Scientist: The target is Plasmid replication protein RepL domain-containing protein, from Clostridium perfringens: MDKNIKLSREELHVINRNIKSVQMKFRAISVFEFIKCEIIKNNGILKMTIKDINDLYKDKYYKFSYSVMRRIIDELIKLNLIKVIICENKRAFCLGKYN

The starting nanobody, numbered sequentially like the target, is: QVQLVESGGGLVQAGGSLRLSCAASGRTISNFQMGWYRQAPGKQRELVAAIIEDIVTKYGDFVKGRFTISRGNAKNTVYLQMNSLSVEDTAVYYCAAAEELSVWHLLKGPEAYDYWGQGTQVTVSS

Predicted structure:
């Protein structure tokens, strides 16, 4: 059962101001909402690779190529919407400063 | 249990303007994604405009800057300002609302929306 976890007004403004491509803007919104939900479900730390995230996303929504998903996630990191951390010697994701 | 009611349609001469309104009832939709679609006879329903909150907007390619989607202060009403109308804009215009964003970016079609209005006719005469 999916949760109604929505982006804040601040998060939407950051995306709207900094991503000019309409396609990338909507991709960023959708993927960030998904990742934010997964981070929250995992108590603030999402221990998944980009490939794992893409595999889970495609089961629920749409299959992007790895390179497209990576580009989307790189934008989210660049905008400080999510952060990369090291957890148990592996990369993980947590929410950025707009949370 | 959301009901969407469109208004503001009608007959207008080419080059003219119309402002469509969509009001929601049943419950608050202030945080829903809202959009306008249109359908001419014999054609598929196509995106005119969409808005997330009152911040992020998208328009169909045929709009070419002529239309503006906006949202009322309480966000329970969405508007479509239509300028420089041409005969090709003749269609039934539908308001739509989505509670979730999950498929919006991929489909850009009507299946992204959970609720629909009954439509309002816009007829542009030459």
């Amino acid at each position: 059962m999916d949760k109604n976890i929505k982006l804040s007004r601040e998060e939407l403004h950051v995306i709207n101001r900094n991503i000019k491509s309409v396609q990338m803007k909507f991709r960023a919104i959708s993927v960030f909402e998904f990742i934010k939900c997964e981070i929250i479900k995992n108590n603030g730390i999402l221990k998944m690779t980009i490939k794992d995230i893409n595999d889970l996303y495609k089961d629920k929504y749409y299959k992007f190529s790895y390179s497209v998903m990576r580009r989307i996630i790189d934008e989210l990191i660049k905008l400080n919407l999510i952060k990369v951390i090291i957890c148990e010697n592996k990369r993980a994701f947590c929410l950025g400063k707009y949370n | 249990q959301v009901q969407l009611v469109e208004s503001g349609g009608g007959l207008v001469q080419a080059g003219g303007s119309l402002r469509l309104s969509c009001a929601a009832s049943g419950r608050t939709i202030s945080n829903f994604q809202m959009g306008w679609y249109r359908q001419a006879p014999g054609k598929q329903r196509e995106l005119v405009a969409a808005i997330i909150e009152d911040i992020v907007t998208k328009y169909g390619d045929f709009v070419k800057g002529r239309f503006t989607i906006s949202r009322g202060n309480a966000k329970n009403t969405v508007y479509l300002q239509m300028n420089s109308l041409s005969v090709e804009d003749t269609a039934v215009y539908y308001c739509a609302a989505a509670e979730e964003l999950s498929v919006w970016h991929l489909l850009k079609g009507p299946e992204a929306y959970d609720y629909w209005g009954q439509g309002t006719q816009v007829t542009v005469s030459s």

Colleague: Every structure and binding outcome here comes from computation rather than measurement.

Scientist: The first design is N31T+L106I. Binder N31 touches target K6, and binder L106 touches target Y61 and Y62. What is the predicted effect on binding?

Colleague: None. I106 keeps both tyrosines, plausibly because it is similarly hydrophobic. T31 only grazes K6, and binder V56 loses target K25. The starting nanobody remains the working design.

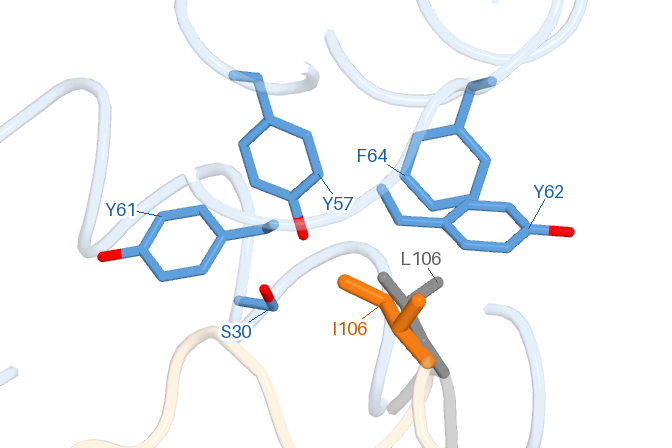
L106I near target Y61 and Y62, with the old side chain gray, the new orange and target residues blue. Here and below, any dashes link polar atoms that lie close in one sampled model; the text counts only contacts that most of the models share.

Scientist: In I55Q+H105M, the isoleucine contacts target R9, L12, H13 and N16, and the histidine target F26, R27 and F64. Is predicted binding poorer than the working design's?

Colleague: Yes, far poorer. No reliable pose emerges. Polar glutamine may suit that helical patch badly, but either swap could be responsible.

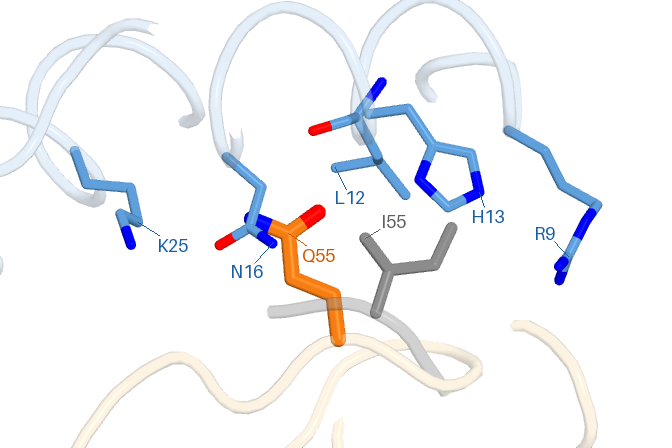
I55Q overlaid on the earlier pose, near target L12 and H13.

Scientist: Binder D54 forms a salt bridge with target R9, which binder I55 also touches. Which way does binding move with D54M+I55L?

Colleague: Sharply downward in the prediction, with no dependable pose. Methionine removes the charge pairing and leucine shifts the side chain's branch point; either might matter.

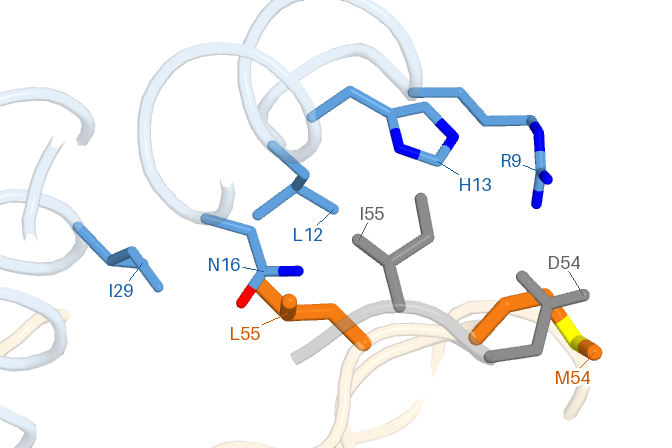
D54M+I55L overlaid on the earlier pose, near target R9 and L12.

Scientist: Suppose the working design acquires E53V+V56Q. E53 pairs with target R9 and touches L12, while V56 rests against target N16, K25, F26 and I29. Where would binding go?

Colleague: Far downward, the model predicts. Placement is uncertain, but losing an acid and putting an amide against a partly hydrophobic surface could both hurt.

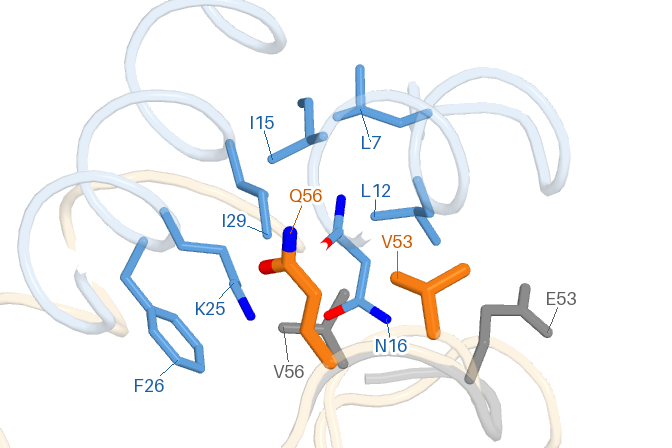
E53V+V56Q overlaid on the earlier pose, near target L12, F26 and I29.

Scientist: D54E+E99Y alters an acid paired with target R9 and a residue with a backbone hydrogen bond to target K6. What is the consequence, briefly?

Colleague: A large predicted decline, without a trustworthy pose. Glutamate keeps the charge, so its extra length or tyrosine's bulk may be the problem.

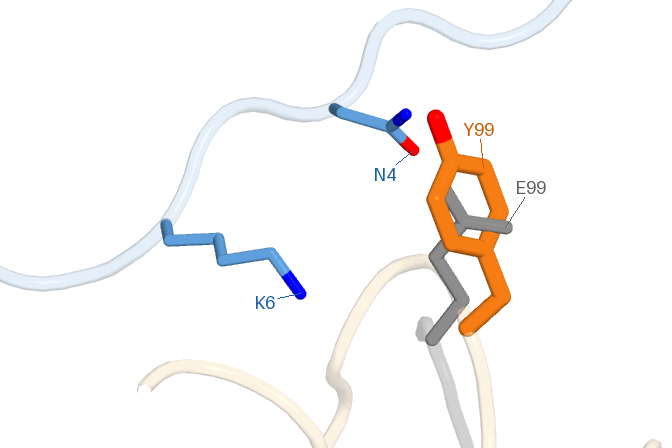
E99Y overlaid on the earlier pose, near target N4 and K6.

Scientist: H105R+L106I changes the histidine against target F26, R27 and F64, and the leucine against target Y61 and Y62. Does it bind more poorly?

Colleague: No, predicted binding is comparable, so the working design stands. Neither new residue holds a steady contact, and binder V56 loses target K25, suggesting these contacts are dispensable.

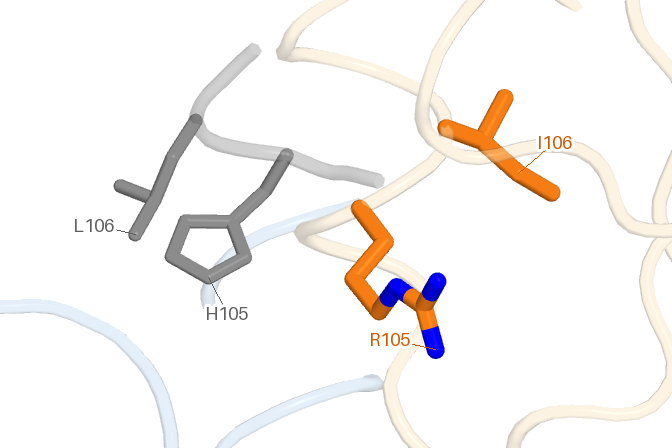
H105R+L106I, with the old binder overlaid on the new pose and no target residue close enough to draw.

Scientist: Which direction does binding take with E99Y+H105Q? E99 has that backbone bond to target K6, and H105 meets target F26, R27 and F64.

Colleague: Steeply downward, as modelled, with no clear pose. Since position 105 tolerates arginine, suspicion falls on the recurring E99Y, though it isn't tested alone.

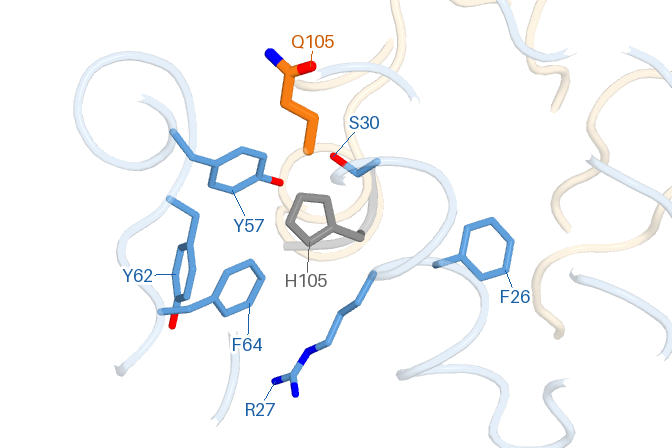
H105Q overlaid on the earlier pose, near target F26, R27 and F64.

Scientist: What if we take N31W+I55Q, changing the contact with target K6 and the packing along target R9, L12, H13 and N16?

Colleague: Expected binding would fall a long way, and the pose is unresolved. Both I55Q designs fare badly, hinting that this helix favors a hydrophobic partner, although tryptophan could contribute.

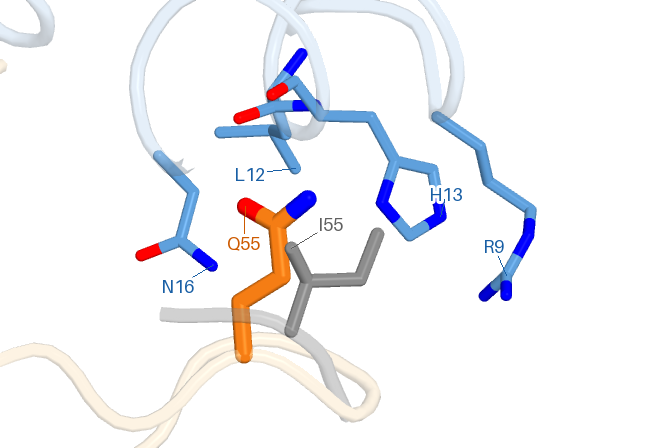
I55Q overlaid on the earlier pose, near target R9, L12, H13 and N16.

Scientist: I55W+W104Y replaces that same isoleucine and the tryptophan touching target F26. Your short verdict?

Colleague: A steep predicted decline, with no reliable placement. Tryptophan may be too large at 55, or tyrosine may cover F26 less well.

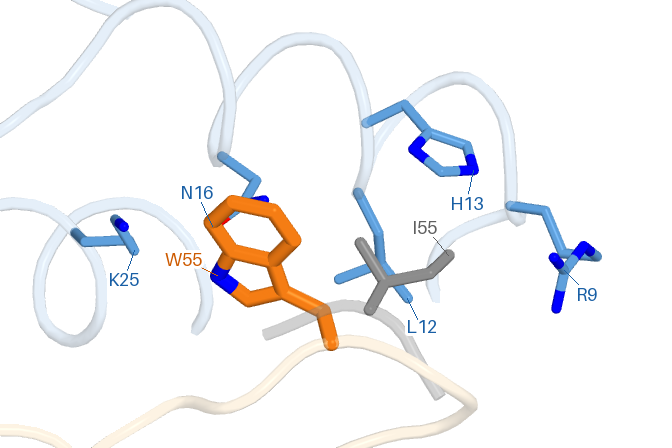
I55W overlaid on the earlier pose, near target L12, H13 and N16.

Scientist: Binder K58 lies against target V22 and F26, and binder S102 against target Y61. Would K58R+S102F weaken binding?

Colleague: No, it is predicted to be similar, and neither swap is kept. R58 retains both contacts, perhaps through its lysine-like hydrocarbon stem, while F102 only brushes target F26 and S30. Binder W104, H105 and L107 gain target Q23, Y62 and F26 respectively, without net benefit.

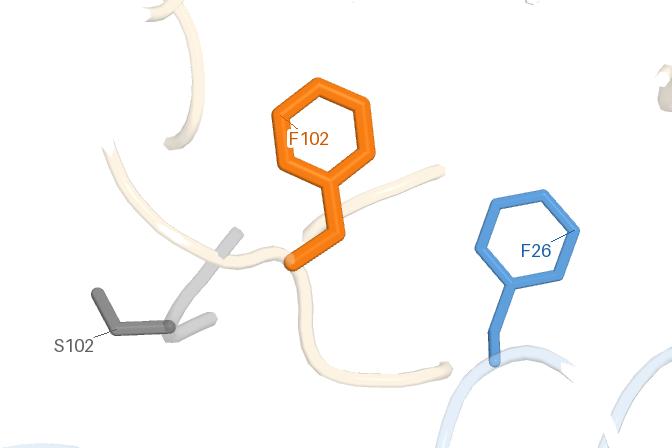
S102F near target F26, with the old binder overlaid on the new pose.

Scientist: Where does binding move with E53V+L101T? E53 meets target R9 and L12, and L101 leans on target E33.

Colleague: Far downward, by prediction, leaving no convincing pose. E53V again removes a salt bridge partner, a plausible cause, though shortening L101 could also cost packing.

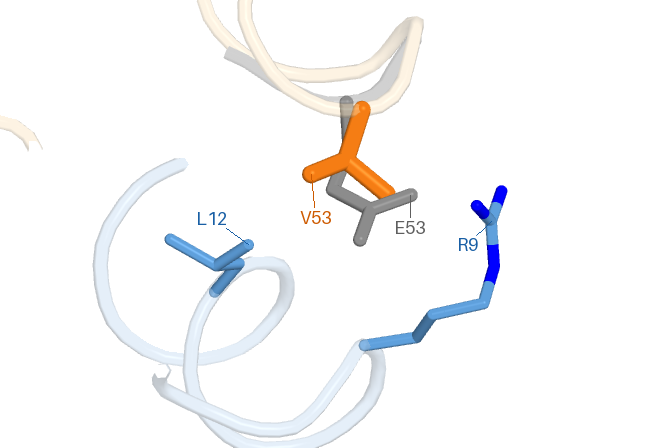
E53V near target R9 and L12.

Scientist: Imagine V56H+E100L. The valine contacts target N16, K25, F26 and I29, and the glutamate sits near like-charged target E33. What would happen?

Colleague: Modelled binding would drop heavily, with the pose uncertain. Any relief of repulsion seems outweighed, perhaps because larger, more polar histidine fits the valine's site poorly.

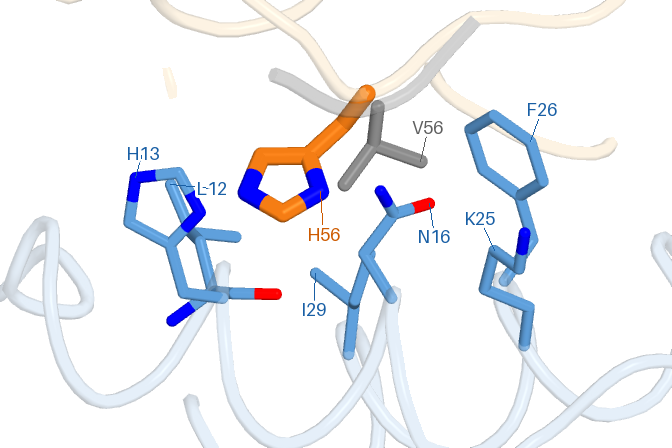
V56H overlaid on the earlier pose, near target N16, F26 and I29.

Scientist: K58Y+E100D changes the lysine on target V22 and F26 and that acid near target E33. A verdict on the prediction?

Colleague: Improvement. Y58 keeps both contacts, and D100 remains near E33. Binder L101 gains backbone hydrogen bonds to target S30 and E33, and binder S102 bonds to target F34's backbone. The ring may suit the hydrophobic patch, or the shorter acid may let CDR3 settle. Both swaps enter the working design.

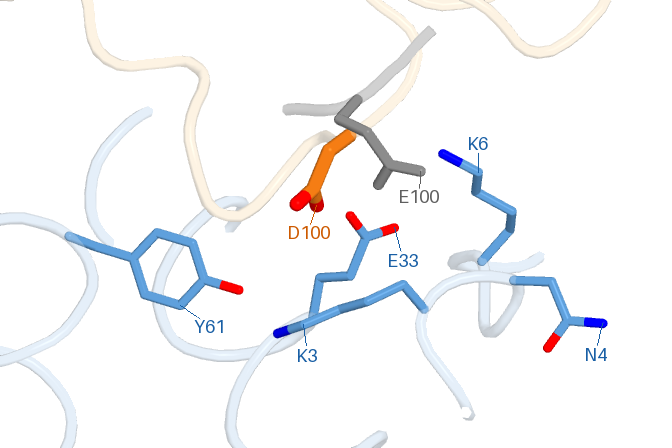
E100D near target K3, E33 and Y61.

Scientist: Binder V56 sits against target F26 and I29, while binder L106 now just grazes target V22. Is V56W+L106I weaker than this new working design?

Colleague: Yes, much weaker in the prediction, with no settled pose. L106I is tolerated in earlier designs, so crowding by tryptophan is the likelier cause.

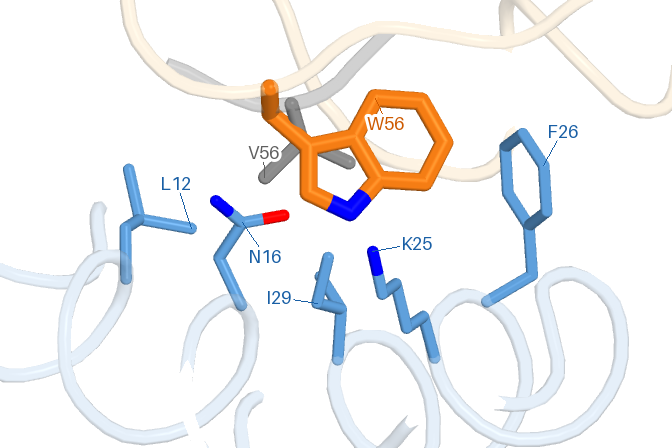
V56W near target N16, F26 and I29.

Scientist: Which way with L101A+H105T? L101 packs against target I29 and E33 alongside its backbone bonds, and H105 now touches target Y62.

Colleague: Predicted binding goes sharply downward. A101 has no lasting contact, and T105 only skims target Y61. Binder S102 loses its bonds to target E33 and F34, and binder D100 leaves E33. Leucine may anchor this stretch, though its effect isn't isolated.

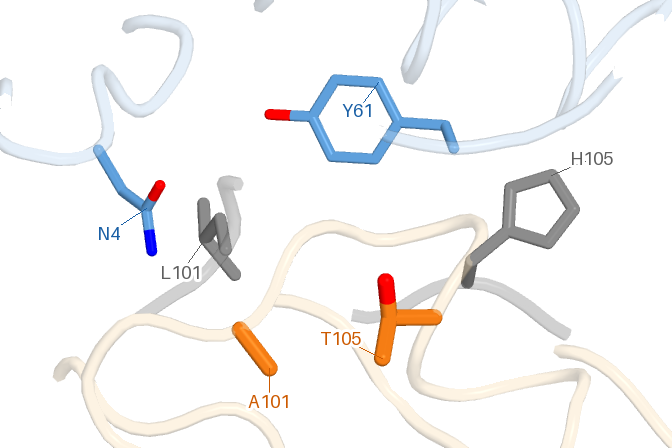
L101A+H105T near target N4 and Y61, with the old binder overlaid on the new pose.

Scientist: Binder T57 scarcely reaches target F26, and binder V103 rests on target Y61. If the working design gains T57Y+V103W, where would binding head?

Colleague: Far downward, the model suggests. With no dependable pose, contacts can't explain it, though the large rings may not fit.

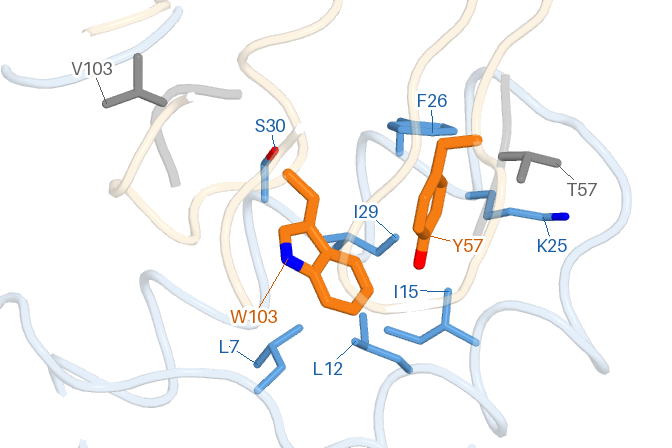
T57Y+V103W overlaid on the earlier pose, near target L12, F26 and I29.

Scientist: V103A+L107F changes that valine on target Y61 and a leucine grazing target Y62. The predicted consequence?

Colleague: Improvement. A103 still touches Y61, F107 packs against target V22, and binder N31 regains target K6. A small residue seems sufficient at 103, and the ring may extend hydrophobic coverage. Neither earns sole credit, and both join the working design.

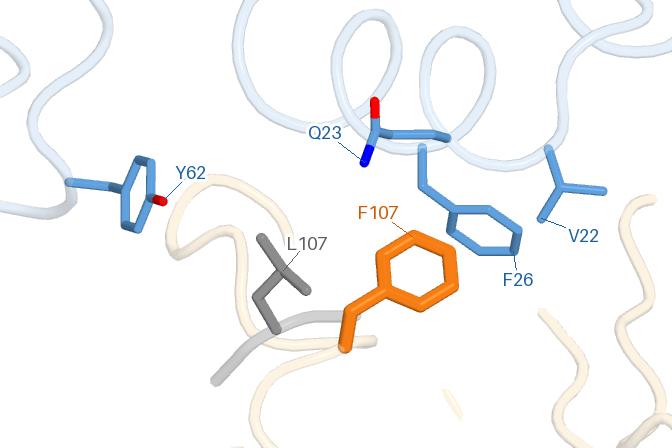
L107F near target V22, Q23, F26 and Y62.

Scientist: D54E+A103M changes the acid paired with target R9 and the alanine on target Y61. Does binding suffer?

Colleague: Yes, greatly, as computed. Both contacts survive and binder S102 gains a backbone bond to target S30, but hydrogen bonds from binder D100 to target Y61 and from S102 to target F34 vanish. Either longer side chain might shift CDR3's seating.

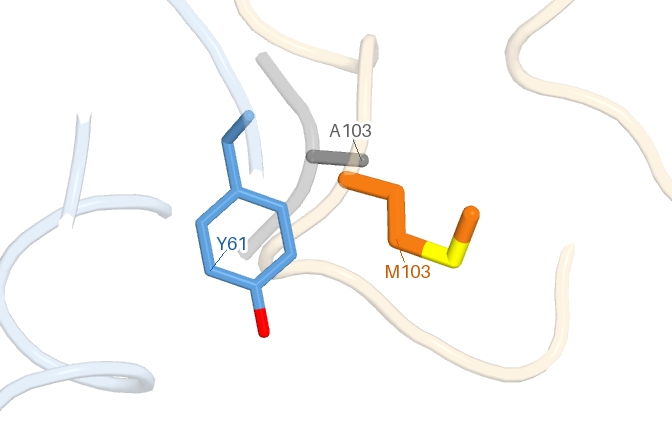
A103M near target Y61.

Scientist: Binder E53 contacts target R9 and L12, and binder V56 target N16, F26 and I29. Which direction does E53I+V56W send binding?

Colleague: Steeply downward in the prediction, with no credible pose. Lost charge pairing and excess bulk are both plausible, consistent with earlier swaps at these positions.

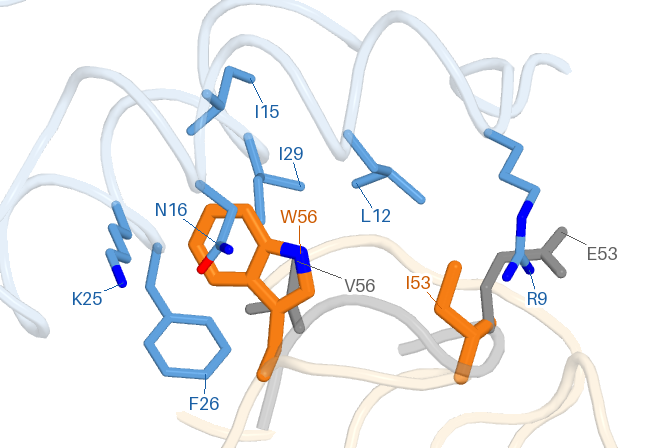
E53I+V56W near target R9, L12, F26 and I29.

Scientist: Which design is best overall?

Colleague: The one carrying K58Y+E100D+V103A+L107F. It is predicted to bind far better than the start, with moderate confidence in its interface: QVQLVESGGGLVQAGGSLRLSCAASGRTISNFQMGWYRQAPGKQRELVAAIIEDIVTYYGDFVKGRFTISRGNAKNTVYLQMNSLSVEDTAVYYCAAAEDLSAWHLFKGPEAYDYWGQGTQVTVSS

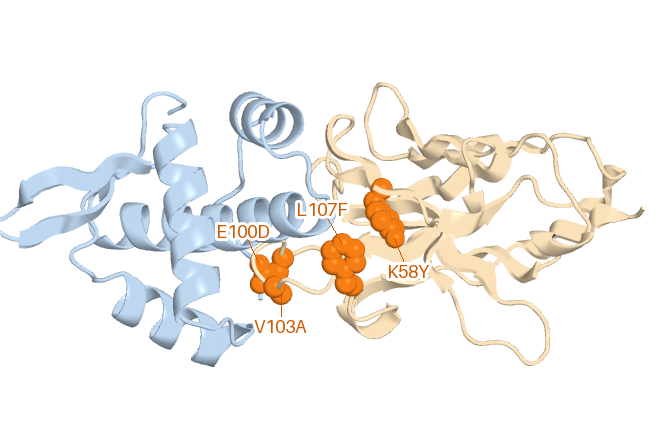
The final complex, with the target pale blue, the binder pale orange and changed side chains as orange spheres.

Scientist: What does this target want from a binder?

Colleague: In CDR2, the predictions favor acids, E53 and D54, facing target R9. They also favor modest branched hydrophobic residues, I52, I55 and V56, over the surface around target L12, N16, F26 and I29, although I52 is never varied. Aromatic Y58, with F107 from CDR3, covers the patch around target V22.

In CDR3, they favor leucine at 101 against target I29 and E33, and compact residues around it. In the final model, binder D100 pairs with target K3 and bonds to Y61, binder S102 bonds to target K3, E33, F34 and Y57, and binder A103 touches Y61. Binder W104's large ring lies against target F26, R27, S30 and F64. Binder positions 31, 105 and 106 appear more forgiving.

The predictions disfavor designs that remove the CDR2 acids, lengthen D54, replace I55, put polar or bulky residues at 56, shrink L101, or add bulk at 99 or 103. Because every swap comes paired with another, each of these preferences remains an inference.